Biochemist: The target is a bacterial DUF493 domain-containing protein, with this sequence: MDFTKLQNLLDEQVNWPEHYQFKFVVKSEKKMQVLELLDEHHVSEKLSRNGKYTSITSKKLLHSSDEVIQVYEKMSKIEGVISL

The starting minibinder is: DDEIEDLIEIVIEALENAPQRASAEHAREYAEFIRKLRARAAKRSSAESVEEAIREVMEETSDAIRVSLRRAYFRQ

The two are predicted to dock like this:
């Protein structure tokens, strides 16, 4: 997965450090794999109506675009995670 | 399918859980993104194929829109 365009845009538009928000959707049975990667983030969760999916919103003060990319790279390795 | 509806609903809700928007132009682009997502997902018959449809729409959408929406949270 190539994040070059995203990283360039982050470096053009964001003055680091900045609070950055992530949004993920994952099957509820796999949510802990996502949460393990969000240590020290402020996290909120929302369960889908039938409970099969969990939406995870996280926020953390980040110091560079590299930190954003690292989060997305780690999430891309989890099968079935949707990064929004 | 119950699982498909569950997935579509929570993805759209996560995308519509809006911060204050940076501009009306970005709001229109976001709304069009949601419409594309709904149209693509409605044509699929399994949750796995809906997940792929969501990824296709995300890839087709400019990363600039994604960054712009996230920055709107931080400019208040």
């Amino acid at each position: 997965m190539d994040f070059t365009k995203l990283q360039n845009l982050l470096d053009e538009q964001v003055n680091w450090p900045e609070h950055y928000q992530f949004k993920f959707v994952v099957k509820s049975e796999k949510k802990m794999q996502v949460l393990e990667l969000l240590d020290e983030h402020h996290v909120s969760e929302k369960l889908s109506r039938n409970g099969k999916y969990t939406s995870i919103t996280s926020k953390k003060l980040l110091h560079s675009s590299d930190e954003v990319i690292q989060v997305y790279e780690k999430m891309s390795k989890i099968e079935g995670v949707i990064s929004l | 399918d119950d699982e498909i509806e569950d997935l579509i609903e929570i993805v759209i809700e996560a995308l519509e859980n809006a911060p204050q928007r940076a501009s009306a132009e970005h709001a229109r682009e976001y709304a069009e993104f949601i419409r594309k997502l709904r149209a693509r997902a409605a044509k699929r018959s399994s949750a796995e194929s809906v997940e792929e449809a969501i990824r296709e729409v995300m890839e087709e959408t400019s990363d600039a829109i994604r960054v712009s929406l996230r920055r709107a949270y931080f400019r208040q």

Structural biologist: All structures and outcomes here are computed predictions, untested by experiment.

Biochemist: The first trial is p.Glu9Asn+p.Arg55Gln. Binder Glu9 forms a salt bridge with target Arg49, and binder Arg55 hydrogen-bonds to the backbone of target Val81. Briefly, the effect on binding?

Structural biologist: Essentially none is predicted, so the starting design remains the current lead. Asn9 loses the salt bridge, while Gln55 keeps the hydrogen bond. New contacts, including binder Arg70 bonding to target Tyr72, may compensate.

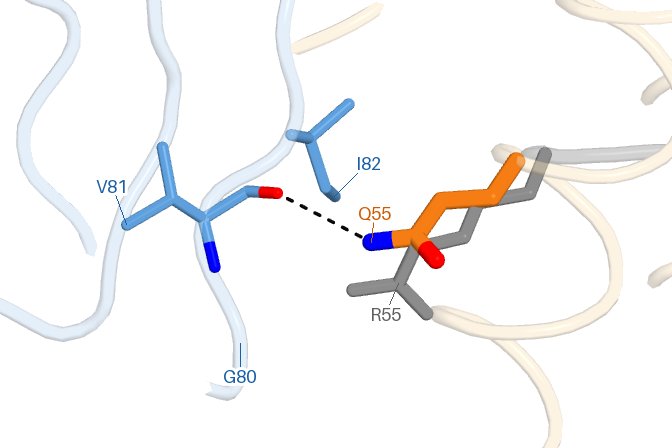
Binder p.Arg55Gln beside target Gly80, Val81 and Ile82, with the old side chain gray, the new one orange and target residues blue. Dashes in these pictures mark polar contacts in a single prediction; some don't hold up in repeat predictions, and the text doesn't count them.

Biochemist: Next is p.Asp6Glu+p.Ala72Gly+p.Phe74Arg. Asp6 hydrogen-bonds to the target's Ser48–Lys52 loop, Ala72 has no stable contact, and Phe74 rests on target Glu18, His19 and Tyr20. Should these mutations be avoided?

Structural biologist: Not necessarily; they are predicted to be neutral, and the lead stays. Glu6 still grips the loop, probably because it keeps the carboxylate. Arg74 only grazes target His19, but Gly72 gains a backbone hydrogen bond there.

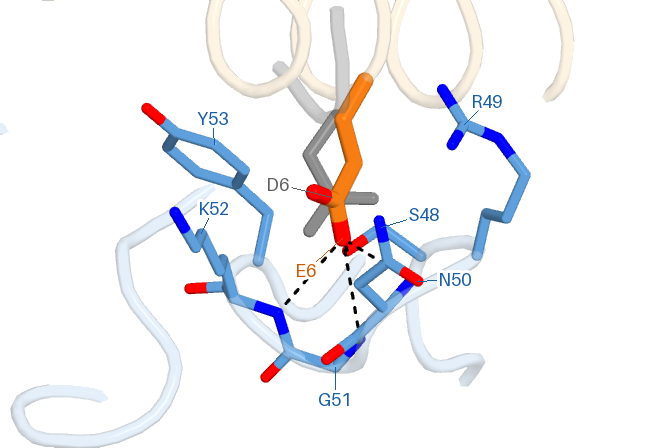
Binder p.Asp6Glu with target residues Ser48 through Tyr53.

Biochemist: Take p.Asp6His+p.Arg55Ser+p.Ala64Lys. Asp6 holds that loop, Arg55 bonds to target Val81, and Ala64 touches target Leu9. Would this compromise the binder's hold?

Structural biologist: Yes, severely, by prediction, and no reliable pose emerges. Histidine may suit the loop's backbone amides less than a carboxylate does, but any of these mutations could be responsible.

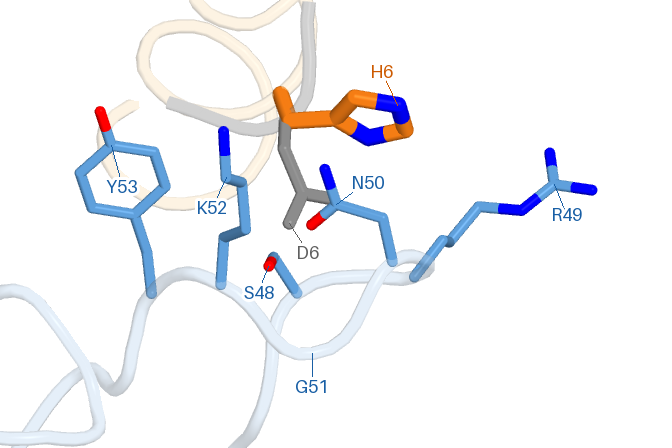
Binder p.Asp6His with target residues Ser48 through Tyr53.

Biochemist: Now p.Ala47Pro+p.Ile54His+p.Arg66Met. Ala47 brushes target Tyr53, Ile54 sits against target Ile82, and Arg66 skims target Ser83 and Leu84. Is this a worse binder than the current lead?

Structural biologist: No, it is predicted to bind better and becomes the lead. Pro47 still brushes target Tyr53, His54 moves to target Leu84, and Met66 meets target Leu6. Binder Asp63 gains a salt bridge with target Lys5. Methionine plausibly suits that leucine-rich helix, though no mutation is isolated.

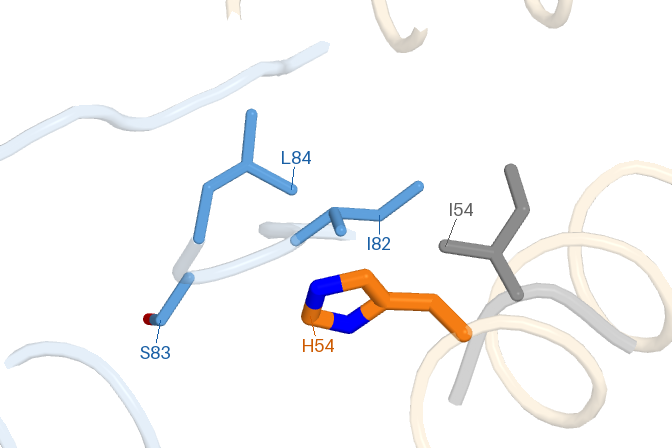
Binder p.Ile54His with target Ile82, Ser83 and Leu84.

Biochemist: In p.Ile10Tyr+p.Arg70Leu, the original Ile10 nestles against target Leu47, Ser48 and Tyr53 through Ser55, while Arg70 lies on target Tyr20. Frankly, is this bad news?

Structural biologist: Yes, predicted binding suffers badly, with no dependable pose. Tyrosine may be too large for the space isoleucine fills, although Leu70 could contribute.

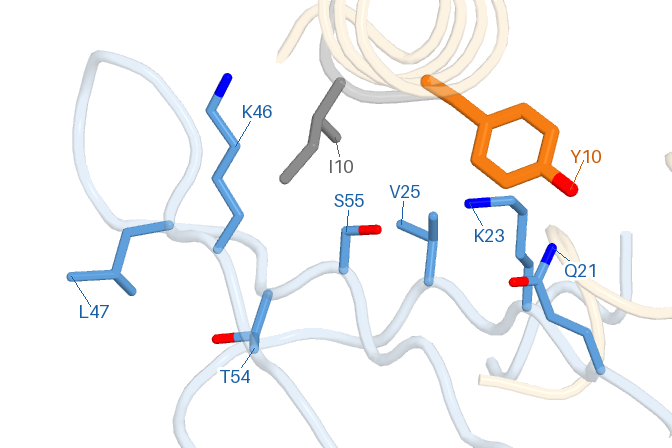
Binder p.Ile10Tyr, overlaid on the earlier pose, near target Lys23, Val25, Leu47 and Ser55.

Biochemist: What about p.His54Val+p.Ala72Gly? His54 contacts target Leu84, and Ala72 has no regular partner. In brief, the effect?

Structural biologist: No real change is predicted, so the lead stands. Val54 rests on target Ile82, binder Met58 takes up target Leu84, and Gly72 grazes target Gln21. Histidine seems dispensable at position 54.

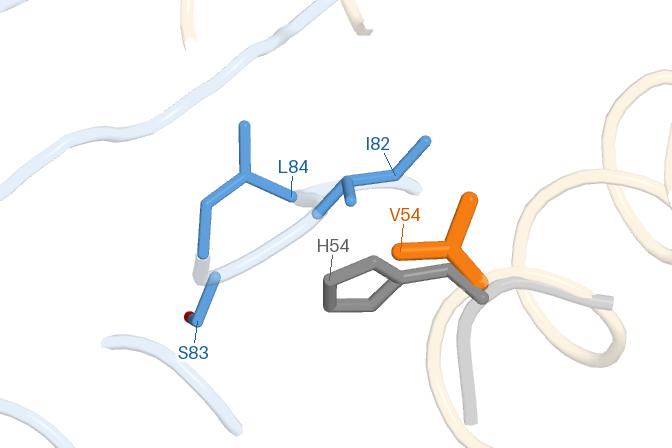
Binder p.His54Val with target Ile82, Ser83 and Leu84.

Biochemist: Then p.Leu7Tyr+p.Pro47Phe+p.Ala72Asp. Leu7 lies against target Tyr53 and Ile82, Pro47 brushes target Tyr53, and Ala72 is free. Is this one to avoid?

Structural biologist: Yes, predicted binding drops sharply. Tyr7 keeps leucine's partners, Phe47 and Asp72 find no lasting ones, and the pose shifts. The added aromatic bulk may push the binder out of position.

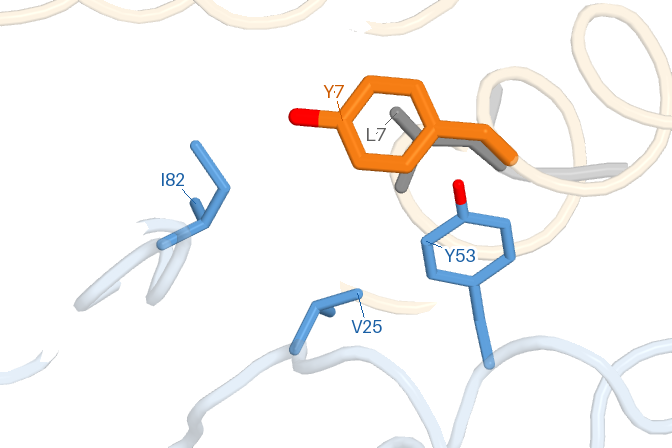
Binder p.Leu7Tyr with target Val25, Tyr53 and Ile82.

Biochemist: Consider p.Arg70Leu alone, replacing the arginine on target Tyr20. Would the hold loosen?

Structural biologist: Yes, it is expected to weaken. Leu70 turns to target Leu6, Leu9 and Leu10, while binder Asp63 and Val67 lose target Leu9, so it may merely displace its neighbors. The loss is smaller than with p.Ile10Tyr included, which implicates that tyrosine too.

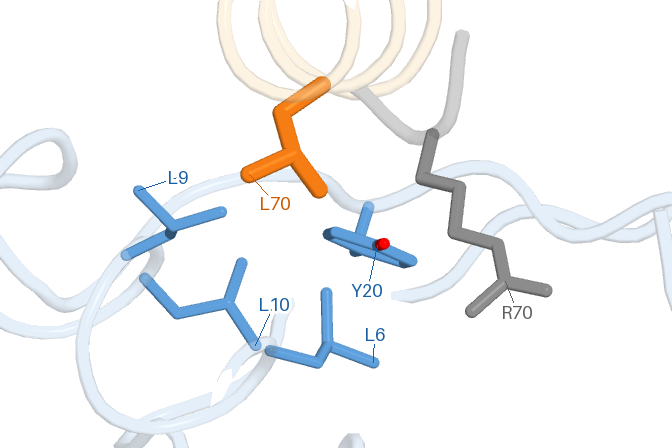
Binder p.Arg70Leu, with the old binder overlaid on the new pose, near target Leu6, Leu9, Leu10 and Tyr20.

Biochemist: Next, p.Glu3Tyr+p.Asp6Glu. Glu3 pairs with target Lys27, touches target Lys52 and hydrogen-bonds to target Tyr53; Asp6 holds the target's Ser48 loop. Does this bind worse than the current lead?

Structural biologist: Far worse, in the prediction, with no trustworthy pose. Glu6 is tolerated in the second trial, among other mutations, so suspicion falls on losing Glu3's charge beside the target's lysines.

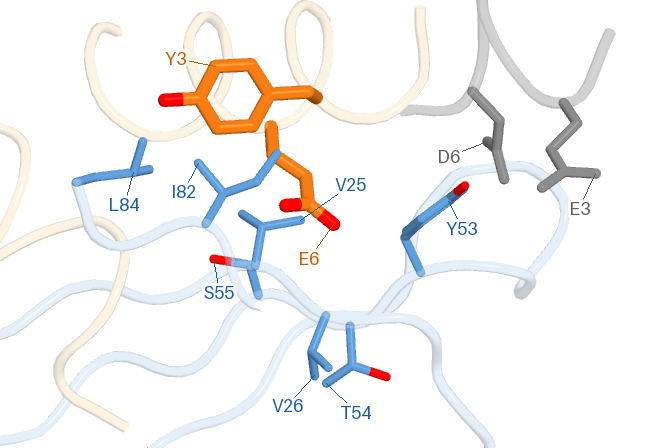
Binder p.Glu3Tyr+p.Asp6Glu, overlaid on the earlier pose, near target Val25, Tyr53, Ser55 and Ile82.

Biochemist: And p.Leu7Gln+p.Glu51Ser? Both original residues touch target Ile82, and Leu7 also meets target Tyr53. Honestly, is it bad news?

Structural biologist: Yes, modelled binding suffers greatly. Gln7 keeps both partners and even hydrogen-bonds to target Tyr53, while Ser51 hardly reaches target Val81 and Ile82. A polar amide may be a poor substitute on this greasy patch, and serine may be too short.

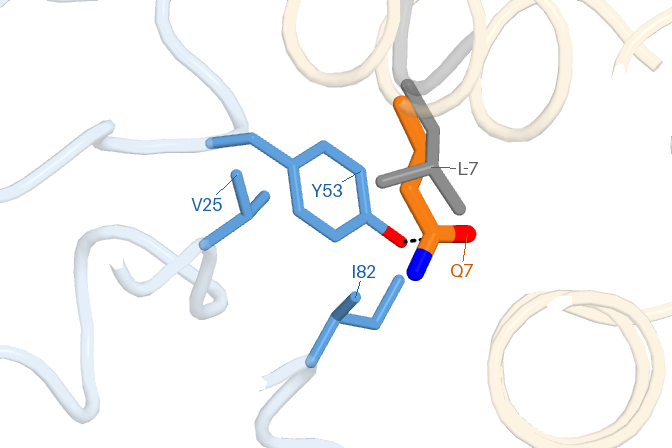
Binder p.Leu7Gln with target Val25, Tyr53 and Ile82.

Biochemist: Now p.Leu15Met+p.Val67Ala. Leu15 sits on target Leu84, and Val67 on target Leu9 and Gln13. In short, what happens?

Structural biologist: Predicted binding is greatly impaired, and the pose becomes uncertain. Alanine probably covers less of the target's helix, and flexible methionine may fit less snugly than leucine; their effects cannot be separated.

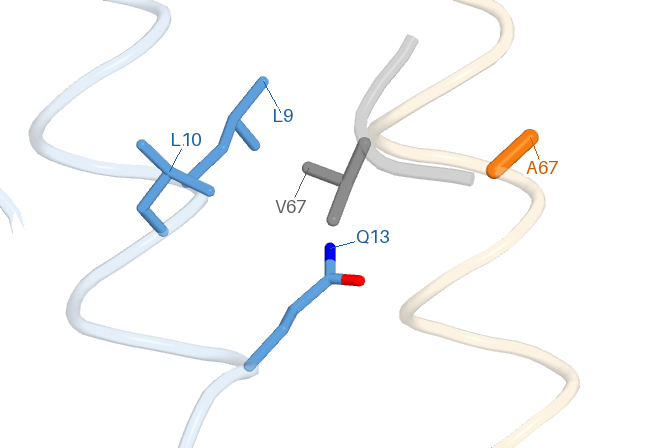
Binder p.Val67Ala, overlaid on the earlier pose, with target Leu9, Leu10 and Gln13.

Biochemist: Take p.Leu7Ala+p.Glu13Asp. Leu7 contacts target Tyr53 and Ile82, and Glu13 forms a salt bridge with target Lys46. Should this pair be avoided?

Structural biologist: Yes, computed binding falls steeply, leaving no credible pose. Both side chains shorten, which could cost hydrophobic contact, reach toward the lysine, or both.

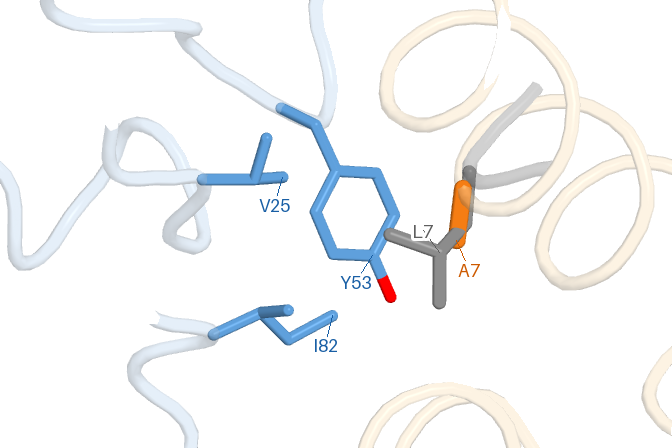
Binder p.Leu7Ala with target Val25, Tyr53 and Ile82.

Biochemist: Then p.Glu51Gln+p.Arg71Ser. Glu51 leans on target Ile82; Arg71 touches target Val14 and pairs with target Glu18. Is the hold likely to be compromised?

Structural biologist: Unlikely; it is predicted to tighten, and this becomes the lead. Gln51 keeps target Ile82 and adds a hydrogen bond to the backbone of target Val81, while Ser71 settles on target Tyr20. Unlike a carboxylate, the amide can donate to a backbone carbonyl, which may help, though either mutation could supply the gain.

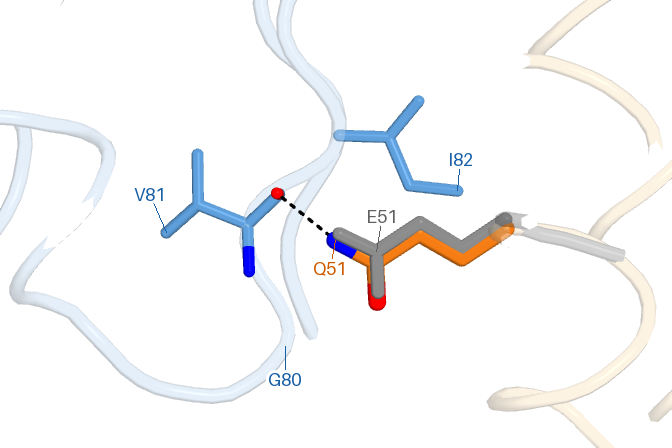
Binder p.Glu51Gln with target Gly80, Val81 and Ile82.

Biochemist: Next is p.Leu7Ala by itself. In this lead, Leu7 rests on target Tyr53. Is the variant a worse binder?

Structural biologist: Yes, much worse by prediction. Ala7 still touches that ring, but binder Glu3 loses its hydrogen bond to it, and binder His54 leaves target Ile82. Leucine's bulk apparently supports the surrounding interface.

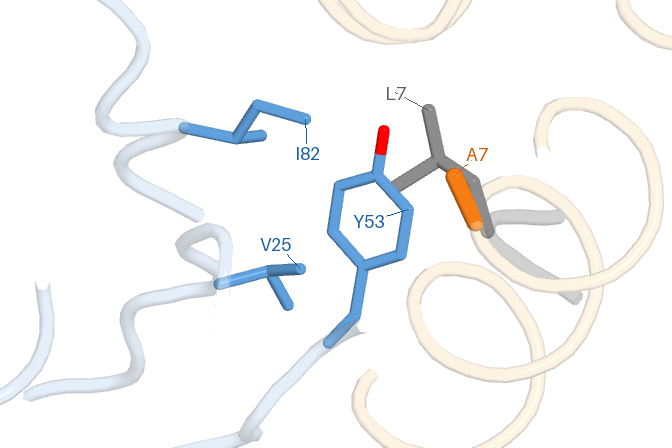
Binder p.Leu7Ala beside target Val25, Tyr53 and Ile82.

Biochemist: What about p.Ala14Gln? Ala14 only just reaches target Lys23, Ser55 and Leu84. Candidly, is that bad news?

Structural biologist: No, good news: predicted binding rises, and this is the new lead. Gln14 lies against target Lys23 and Ser55 and hydrogen-bonds to target Thr57 and the backbone of target Ile56. Its length and amide seem to engage a polar strand surface that alanine leaves unused.

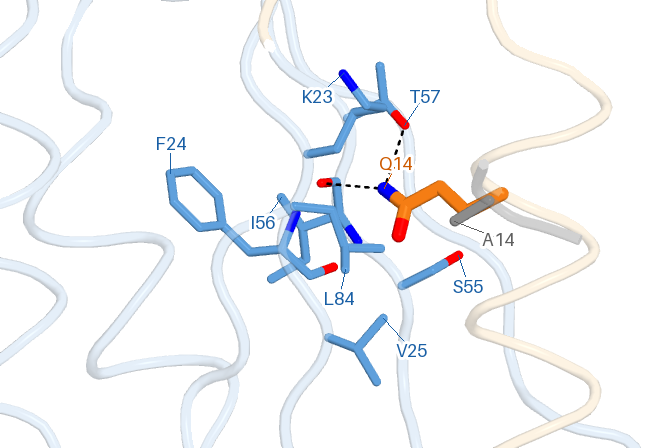
Binder p.Ala14Gln with target Lys23, Ser55, Ile56 and Thr57.

Biochemist: Now p.Ile10Leu, where isoleucine meets target Leu47, Ser48 and Tyr53 through Ser55. Briefly, the effect?

Structural biologist: It impairs predicted binding. Leu10 trades target Leu47 for target Val25, and binder Gln14 rearranges its hydrogen bonds, losing the one to target Ile56. The size is unchanged, so branching probably matters.

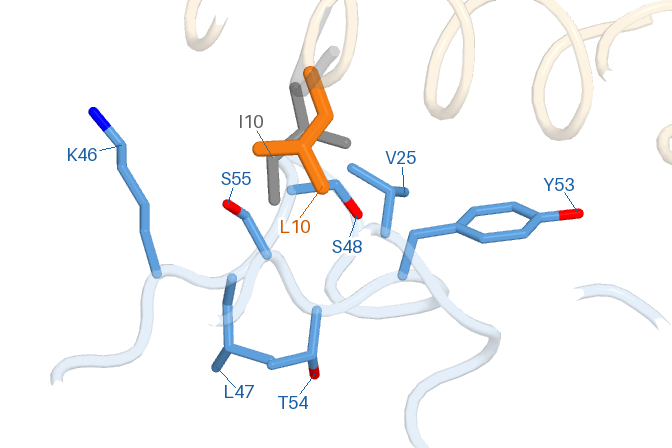
Binder p.Ile10Leu with target Val25, Leu47, Ser48, Tyr53 and Ser55.

Biochemist: And p.Glu13Asp alone, at the salt bridge with target Lys46? Should it be avoided?

Structural biologist: Not necessarily; it is computed to be neutral, and the lead keeps Glu13. Asp13 retains the salt bridge, so charge seems to matter more than length. That points to Ala7 as the problem in their earlier pairing.

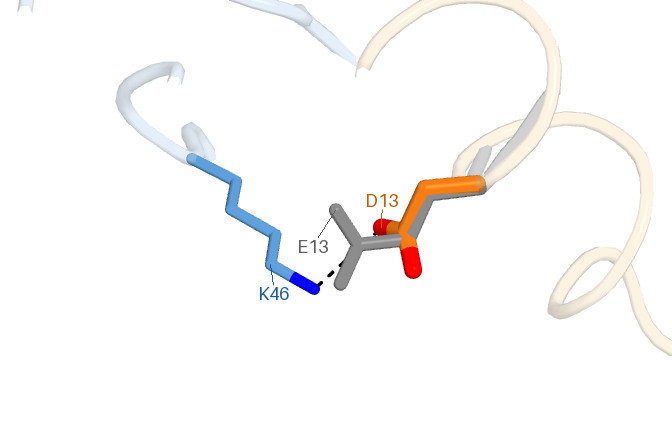
Binder p.Glu13Asp with target Lys46.

Biochemist: Consider p.Asp6Glu+p.Leu7Ala+p.Met58Arg. Asp6 holds the target's Ser48 loop, Leu7 touches target Tyr53 and Ile82, and Met58 has no consistent contact. Would the hold suffer?

Structural biologist: Yes, a large loss is predicted. The binder adopts another pose, in which none of the new residues keeps a stable contact. Ala7 is the likeliest cause, given its effect alone, but the others may contribute.

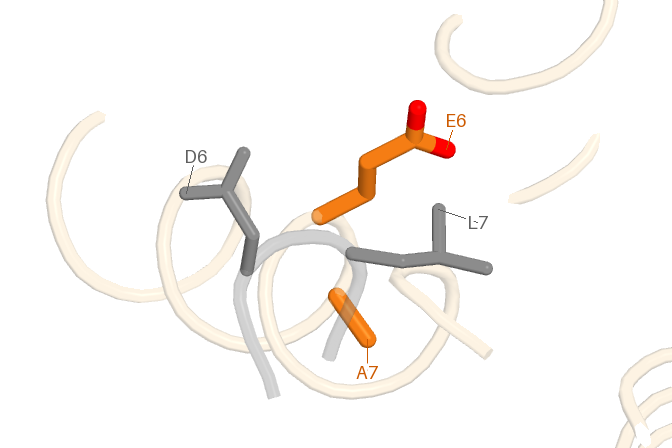
Binder p.Asp6Glu+p.Leu7Ala, with the old binder overlaid on the new pose and no target residue near enough to draw.

Biochemist: Which design comes out best overall?

Structural biologist: The one carrying p.Ala14Gln+p.Ala47Pro+p.Glu51Gln+p.Ile54His+p.Arg66Met+p.Arg71Ser. It is predicted to bind far better than the start, with a confidently modelled interface. Its sequence is: DDEIEDLIEIVIEQLENAPQRASAEHAREYAEFIRKLRARAAKRSSPESVQEAHREVMEETSDAIMVSLRSAYFRQ

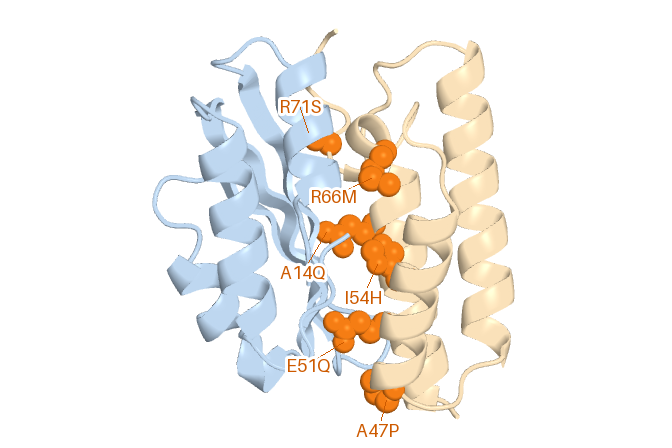
The final complex, with the target pale blue, the binder pale orange and side chains that differ from the start as orange spheres.

Biochemist: So what does this target want from a binder?

Structural biologist: The clearest preferences lie in the binder's first helix. The predictions favor Leu7 against target Tyr53 and Ile82, Ile10 against target Leu47 and the neighboring strand, and Gln14 hydrogen-bonding to target Ile56 and Thr57. Around these, they favor acidic side chains: position 3 for target Lys27, position 6 for the target's Ser48 loop, and position 13 for target Lys46. Glutamate or aspartate seems acceptable at 6 and 13.

Elsewhere, the evidence comes mostly from combined mutations. It favors Gln51 beside target Val81, Ser71 on target Tyr20, and hydrophobic side chains at 15, on target Leu84, and at 66 and 67, along the target's leucine-rich helix. Positions 9, 54 and 55 look more forgiving.

The predictions argue against alanine at 7 and leucine at 10 or 70, and less directly against tyrosine at 3, 7 or 10, glutamine at 7, and histidine at 6. Preserving the fit of the hydrophobic residues while extending polar contacts beside them looks most promising.